# Nanobody design against a bacterial PadR family regulator

The target is a DNA-binding PadR family transcriptional regulator: MNRSHLGEMELMVLLVVVRLGDNAYGVPISKELLILAEREVSLGSIYAALGRLESKGFVSSSLGEPTPERGGRAKQYFRVTNSGVQALKLTRVTLTRLWNDVPLLQ

The starting binder is a 113-residue nanobody (VHH): DVQLQASGGGSVQAGGSLRLSCVASQNIFSGNVVGWYRQVPGSQRERVALIYLSLINYAGSVEGRFTISRDNAKNSIYLQMNNLKPEDSAVYYCRARDDIDYWGQGTQVTVSS

A model of the two together, with the target as the first chain:
Amino acid sequence: MNRSHLGEMELMVLLVVVRLGDNAYGVPISKELLILAEREVSLGSIYAALGRLESKGFVSSSLGEPTPERGGRAKQYFRVTNSGVQALKLTRVTLTRLWNDVPLLQ
Amino acid sequence: DVQLQASGGGSVQAGGSLRLSCVASQNIFSGNVVGWYRQVPGSQRERVALIYLSLINYAGSVEGRFTISRDNAKNSIYLQMNNLKPEDSAVYYCRARDDIDYWGQGTQVTVSS
């Protein structure tokens, strides 16, 4: 069975891609990570994680419409794939099982 | 060329209140992570309160006592600080995080016991 694991950064980035829907690219991903995860993450690290997620088939990319905040340049957008959604669901199930029946954490 | 100007600091007794303001020279608060950090001498700046779109994040040490707000029409953010404690004494800096970090020059808050 071919298995691709989600590293911690990949998991967080993938979740944010899902949250952002059709607006997922480096800058808003960085902003979501700062506000929700309290993590200062460089654009380089985010695009590295997106590249690994894309190579695993968990996101796909496309060239989107230019926006004013980037001086009118087109940008690369990312969307979660069906495989990406399933990887997130499996991760939640696995983490929930590990969390269960640990009295110190209840 | 963007400038952030923080104001509203001062001295107050423990239990008191202060309201900080930060005015930007341009419209940079809309659509960015913006908010307040603080620093005591010899320590790193620490997050106090951030706002991004409809999301707000407070440091645990200030939650319930401090309120951040944003007025996009005035290019301003505010920090209402209630029930101040001596450990809140610091220089408070406003920040706007775009693809570039913009920082204000800071405003001193001193809380005496």
């Amino acid at each position: 069975m071919n298995r691709s694991h989600l590293g911690e950064m990949e998991l967080m980035v993938l979740l944010v891609v899902v949250r952002l829907g059709d607006n997922a690219y480096g800058v808003p991903i960085s902003k979501e990570l700062l506000i929700l995860a309290e993590r200062e993450v460089s654009l380089g690290s985010i695009y590295a994680a997106l590249g690994r997620l894309e190579s695993k088939g968990f996101v796909s990319s496309s060239l989107g419409e230019p926006t004013p905040e980037r001086g009118g340049r087109a940008k690369q957008y990312f969307r979660v794939t069906n495989s990406g959604v399933q990887a997130l669901k499996l991760t939640r199930v696995t983490l929930t099982r590990l969390w269960n029946d640990v009295p110190l954490l209840q | 060329d963007v400038q952030l100007q923080a104001s509203g600091g001062g001295s107050v007794q423990a239990g008191g209140s202060l309201r900080l303001s930060c005015v930007a020279s341009q419209n940079i608060f809309s659509g960015n992570v913006v908010g307040w950090y603080r620093q005591v001498p010899g320590s790193q700046r620490e997050r106090v309160a951030l706002i991004y779109l409809s999301l707000i994040n407070y440091a645990g040490s200030v939650e319930g006592r401090f309120t951040i707000s944003r007025d996009n029409a005035k290019n301003s953010i505010y920090l209402q600080m209630n029930n101040l404690k001596p450990e809140d004494s610091a220089v408070y800096y406003c920040r706007a995080r775009d693809d570039i970090d913009y920082w204000g020059q800071g405003t001193q808050v001193t809380v005496s016991s």

Numbering runs sequentially along each chain rather than by an antibody scheme. The site centres on a target helix carrying S30, K31, E32, L34, I35 and L36, followed by a loop with the acidic E38 and E40. Binder V33, L50, Y52, L55 and R97 pack against the helix. Binder G31 and N32 hydrogen-bond to target K31, and binder N57 to target E38 and the I35 backbone. Salt bridges join binder R47 to target E38, and binder R95 and R97 to target E40.

All structures and shifts in binding come from computational prediction, not measurement. Each mutant is built on the incumbent, the best design so far, and compared with it.

## Mutant 1

V34M/L55R/R97K/D99E is predicted to improve binding and becomes the incumbent. In CDR2, R55 keeps leucine's packing against target I35 and L36 and adds a salt bridge to E32, though it approaches the target's positive R19. In CDR3, K97 retains target L34 but gives up S30 and E40, while E99 reaches target V27. Binder M34 makes no steady contact. Binder D98 now pairs with target K31, and binder N57 gains a bond to the target's L34 backbone. The new charge pairs plausibly help, but no change is isolated.

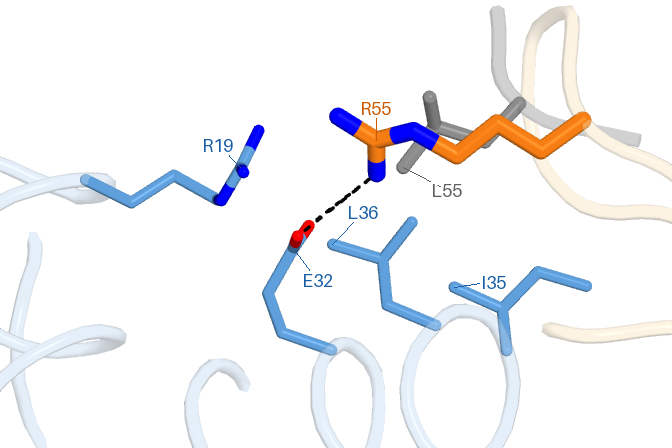
L55R is shown with target R19, E32, I35 and L36, the old side chain in gray, the new in orange and target residues in blue. Here and below, any dashes link polar atoms that lie close in one sampled model; some don't hold up in repeat predictions, and the text doesn't count them.

## Mutant 2

With K97V/D101S, predicted binding is weaker. Binder K97 lies against target L34, whereas the shorter valine only grazes L34 and K31. Position 101 has no steady contact either way, so lost packing is the more visible explanation.

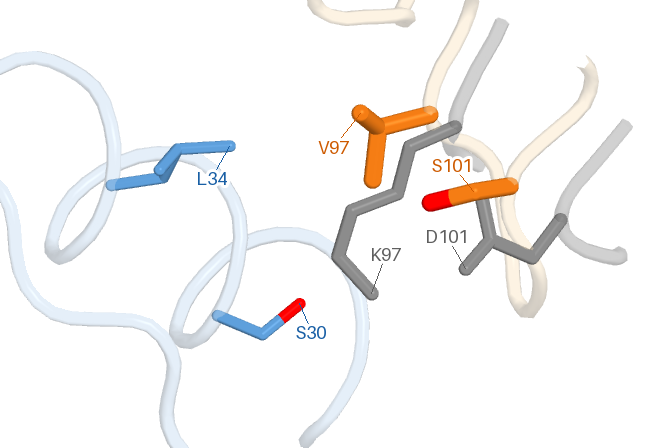
K97V/D101S is shown with target S30 and L34.

## Mutant 3

Computed binding goes down with R55Y/N57T. Tyrosine still covers target I35 and L36 and hydrogen-bonds to R19, but forfeits the E32 salt bridge. Threonine rests on target I35 without asparagine's backbone hydrogen bonds. Relieving the like-charge approach apparently does not repay these losses.

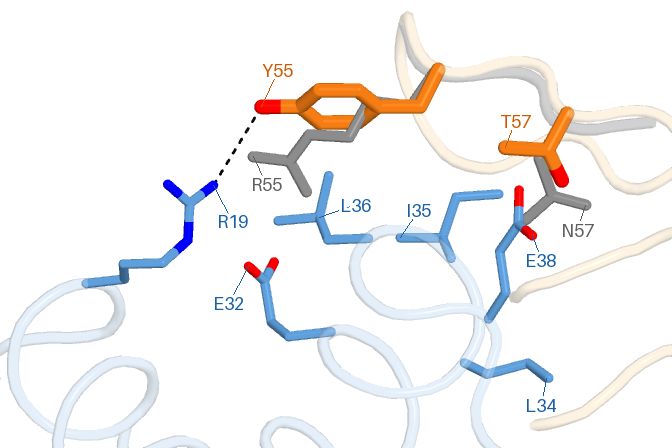
R55Y/N57T is shown with target R19, E32, L34, I35, L36 and E38.

## Mutant 4

N57F/D98Q is expected to hurt badly, and the complex has no reliable predicted arrangement. Phenylalanine's side chain cannot hydrogen-bond to the target backbone at L34 and I35, and neutral glutamine cannot form a salt bridge with target K31. Either loss could be responsible.

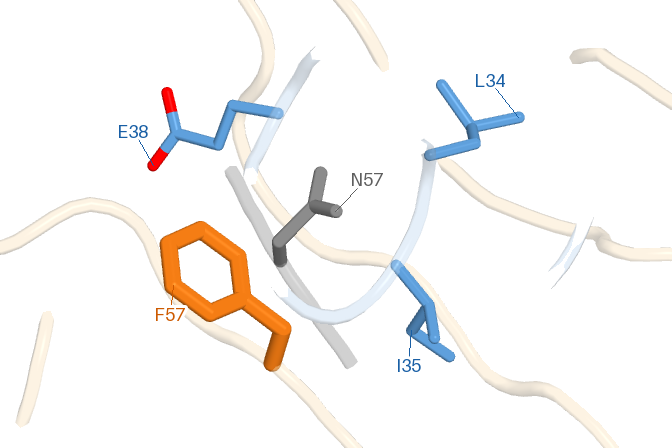
N57F is shown with target L34, I35 and E38.

## Mutant 5

Predicted binding is stronger with N32Y/L53K, and both changes carry forward. Position 32 in CDR1 has no steady contact before or after. K53 in CDR2 just reaches target E32, where leucine had no partner. Charge attraction may contribute, but such slight contact does not explain the gain.

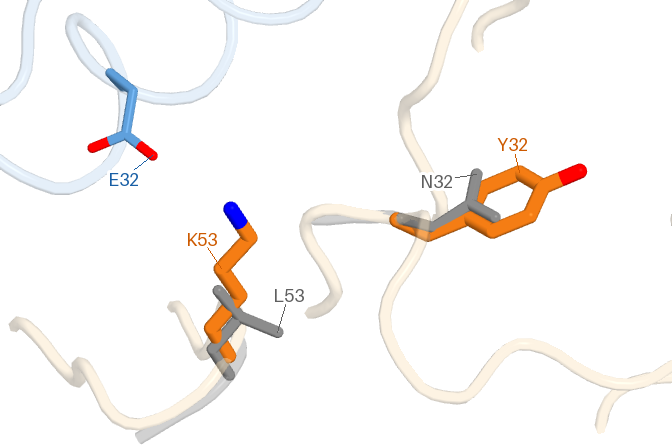
N32Y/L53K is shown with target E32.

## Mutant 6

K53N/Y58F/R95Y/D98Y sends computed binding sharply down. The two CDR3 tyrosines pack against target L34 and K31, at the cost of salt bridges to E40 and K31. Binder positions 53 and 58 also lose their faint contacts with target E32 and E38. Aromatic packing seems a poor substitute for charge pairing here.

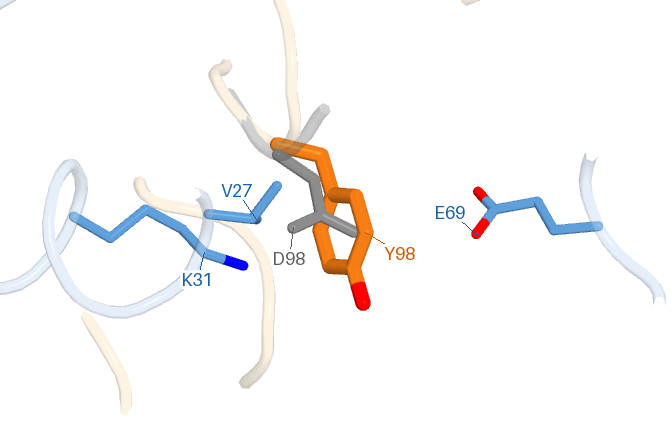
D98Y is shown with target V27, K31 and E69.

## Mutant 7

G31H/L50I/Y52K/K97R is predicted to impair binding severely. The binder cannot be placed with confidence, so only the old contacts offer clues. Binder Y52 lies across target K31 and I35, and lysine would replace that broad ring with a positive charge near K31. The other changes may disturb contacts with target K31 and L34.

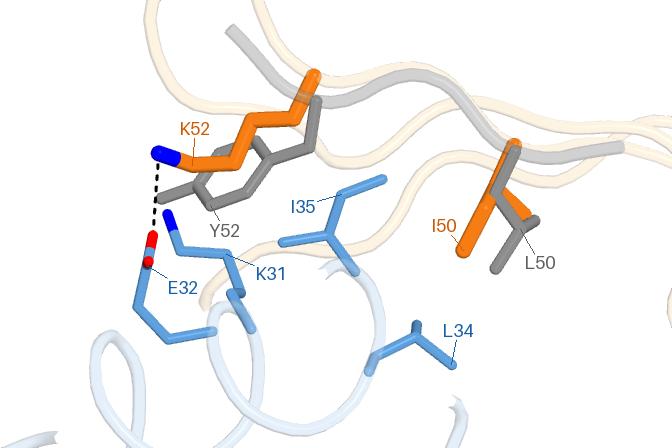
L50I/Y52K is shown with target K31, E32, L34 and I35.

## Mutant 8

For L50H/R55P/N57I/K97L, predicted binding is far weaker, and no dependable complex emerges. All four positions touch the target's L34 to L36 stretch in the incumbent. Proline removes the charge that pairs with target E32 and may distort CDR2, while isoleucine lacks the amide that bonds to the target backbone.

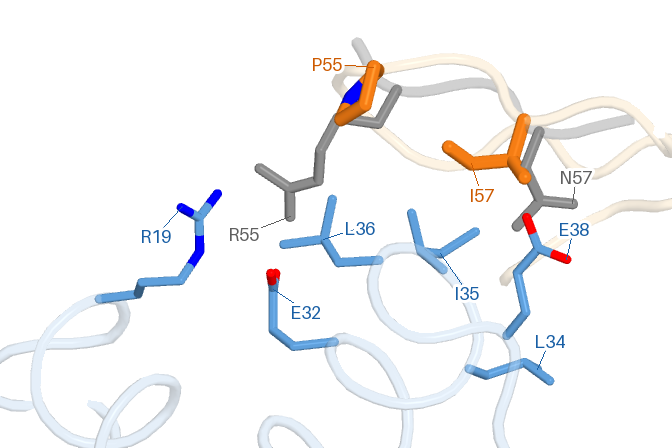
R55P/N57I is shown with target R19, E32, L34, I35, L36 and E38.

## Mutant 9

Computed binding falls steeply with L50W/Y52D, leaving the binder's placement uncertain. Tryptophan may be too large for the space leucine fills against target L34. Aspartate offers little of the surface that tyrosine lays over target K31 and I35.

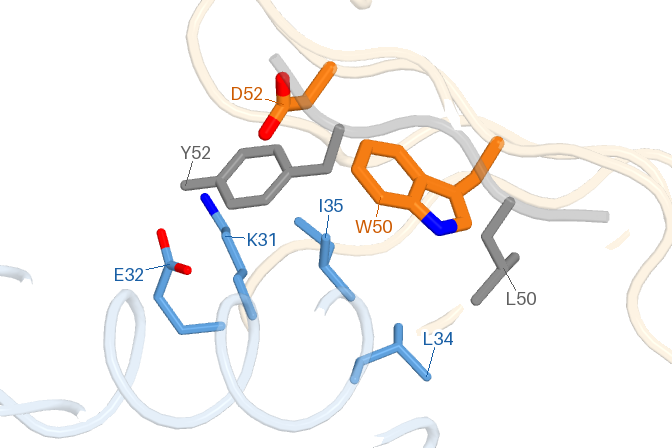
L50W/Y52D is shown with target K31, E32, L34 and I35.

## Mutant 10

Y52W/D98R is expected to hurt greatly, and it yields no trustworthy geometry. Arginine turns the binder's salt bridge with target K31 into a likely repulsion. That could suffice, so whether the larger ring at binder position 52 fits remains open.

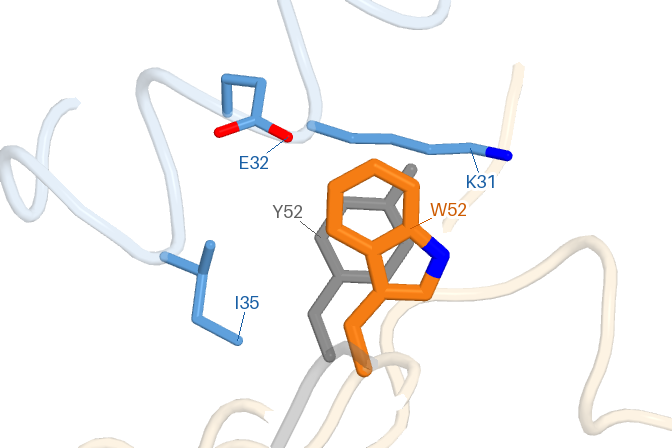
Y52W is shown with target K31, E32 and I35.

## Mutant 11

V33Y/I56S makes predicted binding much weaker, with no well-defined complex. The compact V33 in CDR1 sits against target K31 and L34, whereas binder I56 only brushes target I35. Crowding by tyrosine is a reasonable inference, though serine may also contribute.

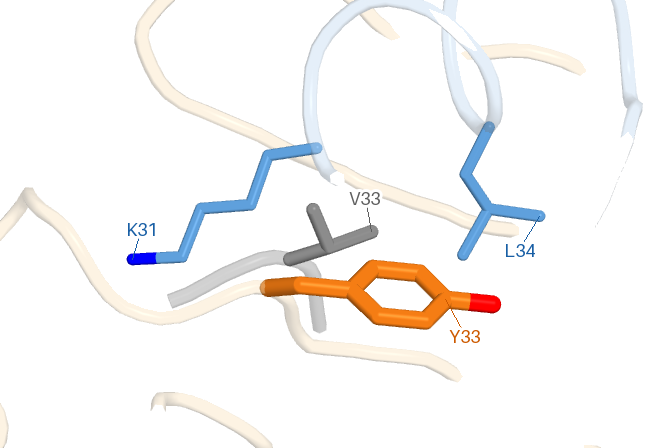
V33Y is shown with target K31 and L34.

## Mutant 12

Y32N/K53R is predicted to impair binding. Binder position 32 still lacks a steady partner, and arginine skims target E32 much as lysine does. The contacts do not account for the decline.

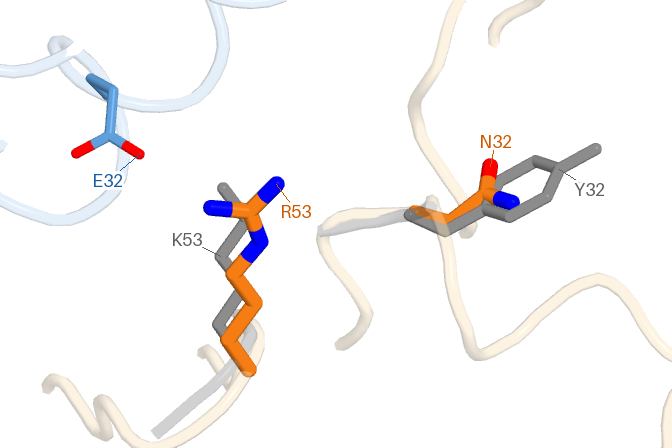
Y32N/K53R is shown with target E32.

## Mutant 13

With G31Y/K53R/Y58Q/E99P, computed binding drops a long way. The incumbent's E99 packs against target V27 and forms a salt bridge with R70, and proline does neither. Binder K97 also leaves target L34, and positions 53 and 58 lose their marginal contacts. Binder Y31 keeps the backbone hydrogen bond to target K31, so the CDR3 losses look the likelier cause.

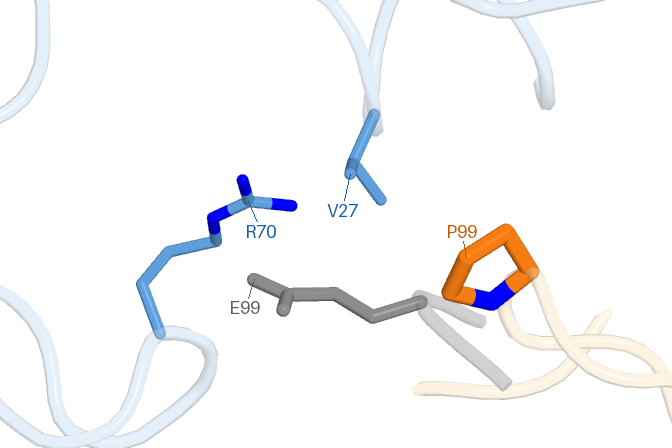
E99P is shown with target V27 and R70.

## Mutant 14

I51V/I56D is expected to help, and this mutant becomes the incumbent. Both CDR2 positions have only glancing contact with target I35, before and after, so their own contacts leave the gain unexplained. In the new incumbent, neighbouring K53 forms a salt bridge with target E32, perhaps through a small adjustment of the loop.

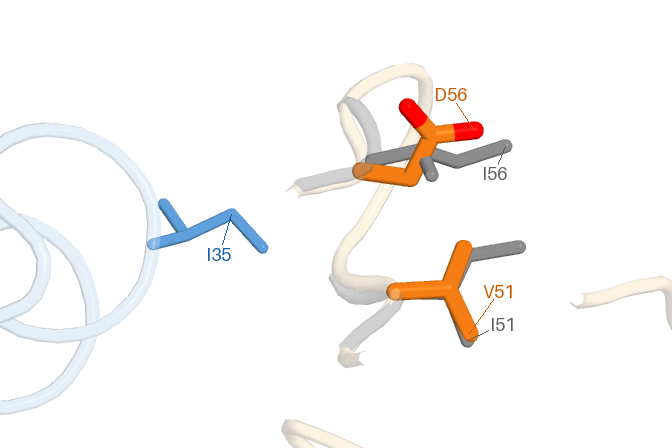
I51V/I56D is shown with target I35.

## Mutant 15

Predicted binding is far weaker for N57V/E99V. The valines pack against target I35 and V27 respectively, but the hydrogen bonds to the target's L34 and I35 backbone disappear, as does the R70 salt bridge. This suggests that one or both positions need a polar group as well as packing.

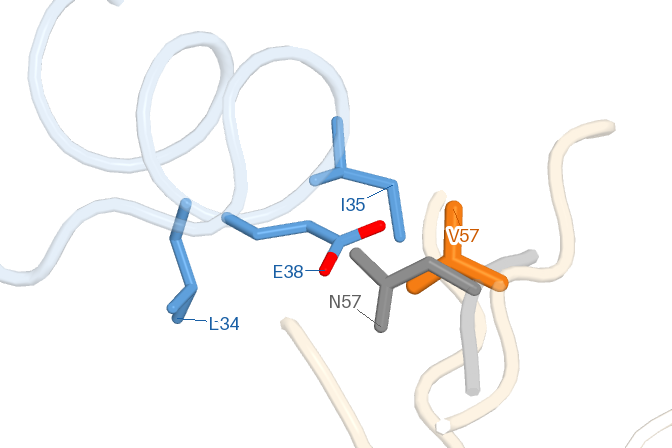
N57V is shown with target L34, I35 and E38.

## Mutant 16

Y52D/E99P is predicted to impair binding heavily. Aspartate keeps contact with target I35 but loses K31, despite their opposite charges. Proline touches target V27 but cannot pair with R70. Binder K53 also loses its salt bridge to target E32, so the damage probably spans CDR2 and CDR3.

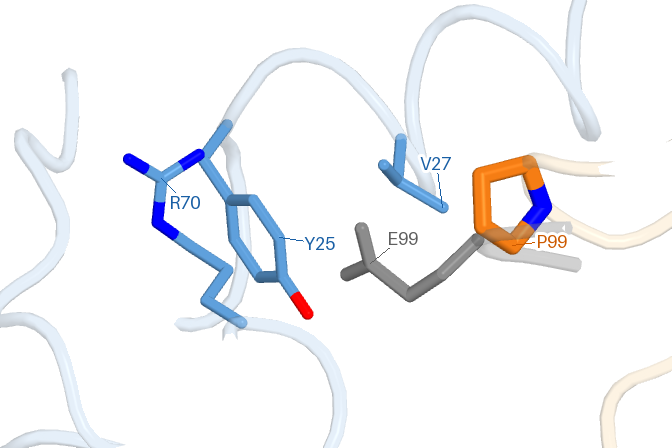
E99P is shown with target Y25, V27 and R70.

## Mutant 17

Computed binding goes far down with L50G/Y52L/R95Q/D98R, and the binding mode is unresolved. Glycine removes the side chain that meets target L34, and leucine replaces the ring over target K31 and I35. Glutamine drops the charge paired with target E40, while arginine reverses the one facing K31. Any of these could matter.

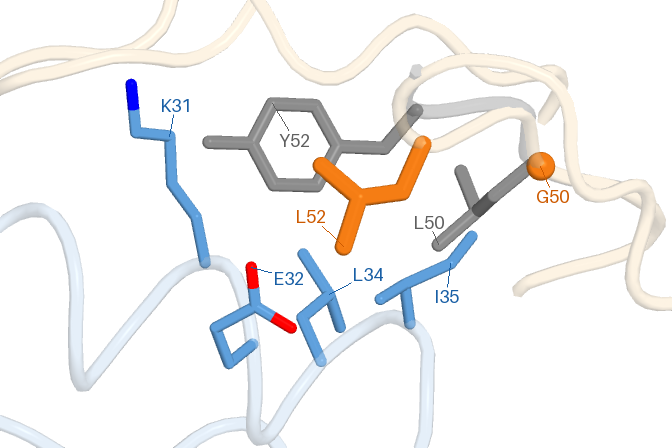
L50G/Y52L is shown with target K31, E32, L34 and I35, the mutant laid onto the incumbent's pose.

## Mutant 18

K97W/E99F is expected to hurt severely. Tryptophan lies against target S30 and K31 instead of L34, and phenylalanine spreads over target V27, E69 and R70. However, the salt bridge to target R70 is lost, along with that between binder K53 and target E32. Wider packing apparently cannot replace them.

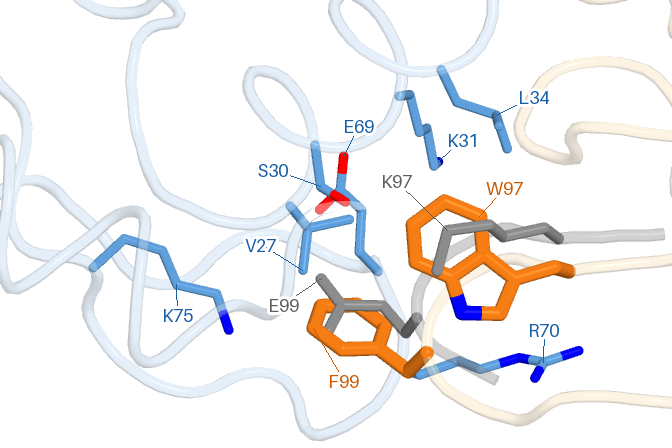
K97W/E99F is shown with target V27, S30, K31, L34, E69, R70 and K75.

## Mutant 19

L50E/D56Y leaves predicted binding weaker. Glutamate still packs against target L34, and tyrosine stays at the fringe of target I35. Placing a charge against a hydrophobic side chain probably carries a desolvation cost, although losing binder D56 may matter too.

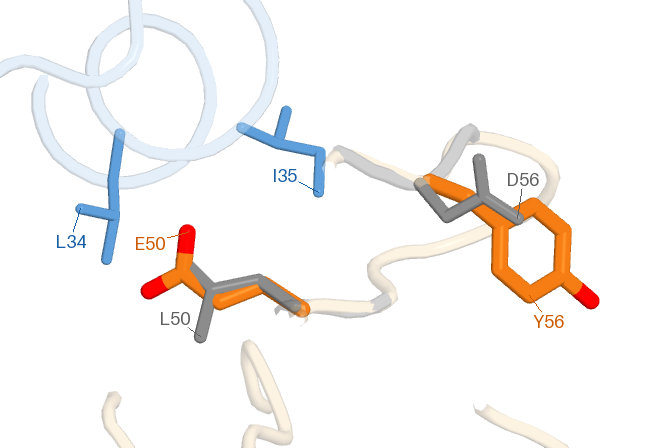
L50E/D56Y is shown with target L34 and I35.

## The best design and what the target wants

Mutant 14 is the best design overall: DVQLQASGGGSVQAGGSLRLSCVASQNIFSGYVMGWYRQVPGSQRERVALVYKSRDNYAGSVEGRFTISRDNAKNSIYLQMNNLKPEDSAVYYCRAKDEIDYWGQGTQVTVSS

It carries N32Y/V34M/I51V/L53K/L55R/I56D/R97K/D99E. Its predicted binding is far stronger than the starting design's, and its interface is modelled with confidence.

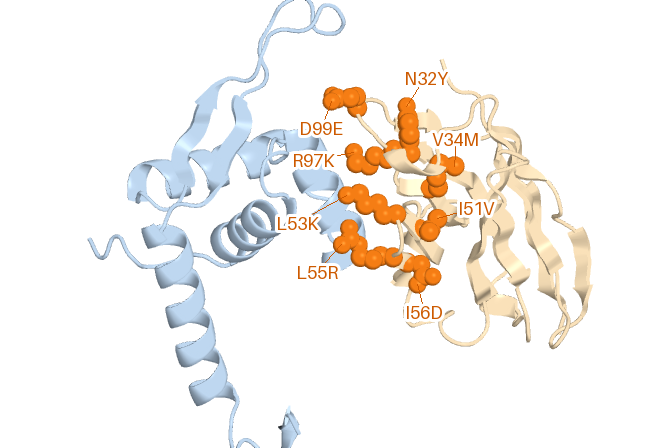
The whole final complex shows the target in pale blue and the binder in pale orange, with side chains that differ from the start as orange spheres.

The predictions favor a hydrophobic centre on the target helix, with compact V33 against target K31, aliphatic L50 against target L34, and aromatic Y52 across target K31 and I35. The long side chains of binder K97 and R55 extend this cover over target L34 to L36. At binder position 57 they favor asparagine, whose small amide can bond to the target backbone near the helix end.

Around that centre they favor complementary charge. Binder K53 and R55 face target E32, framework R47 faces target E38, and binder R95 faces target E40. The binder's acidic D98 and E99 meet target K31 and R70 respectively. Two like-charge approaches remain, binder R55 near target R19 and binder D101 near target E40, but no mutant shows a predicted gain from removing either.

The predictions argue against trading salt bridges for nonpolar packing, replacing binder N57, making position 98 positive, adding bulk at 33 or 50, and putting charge at 50 or 52. Binder Y32, M34, V51 and D56 accompany predicted gains without a clear contact role. Because every mutant combines changes, each single-position preference is an inference, and the best-supported course is to preserve the central packing and its surrounding polar contacts together.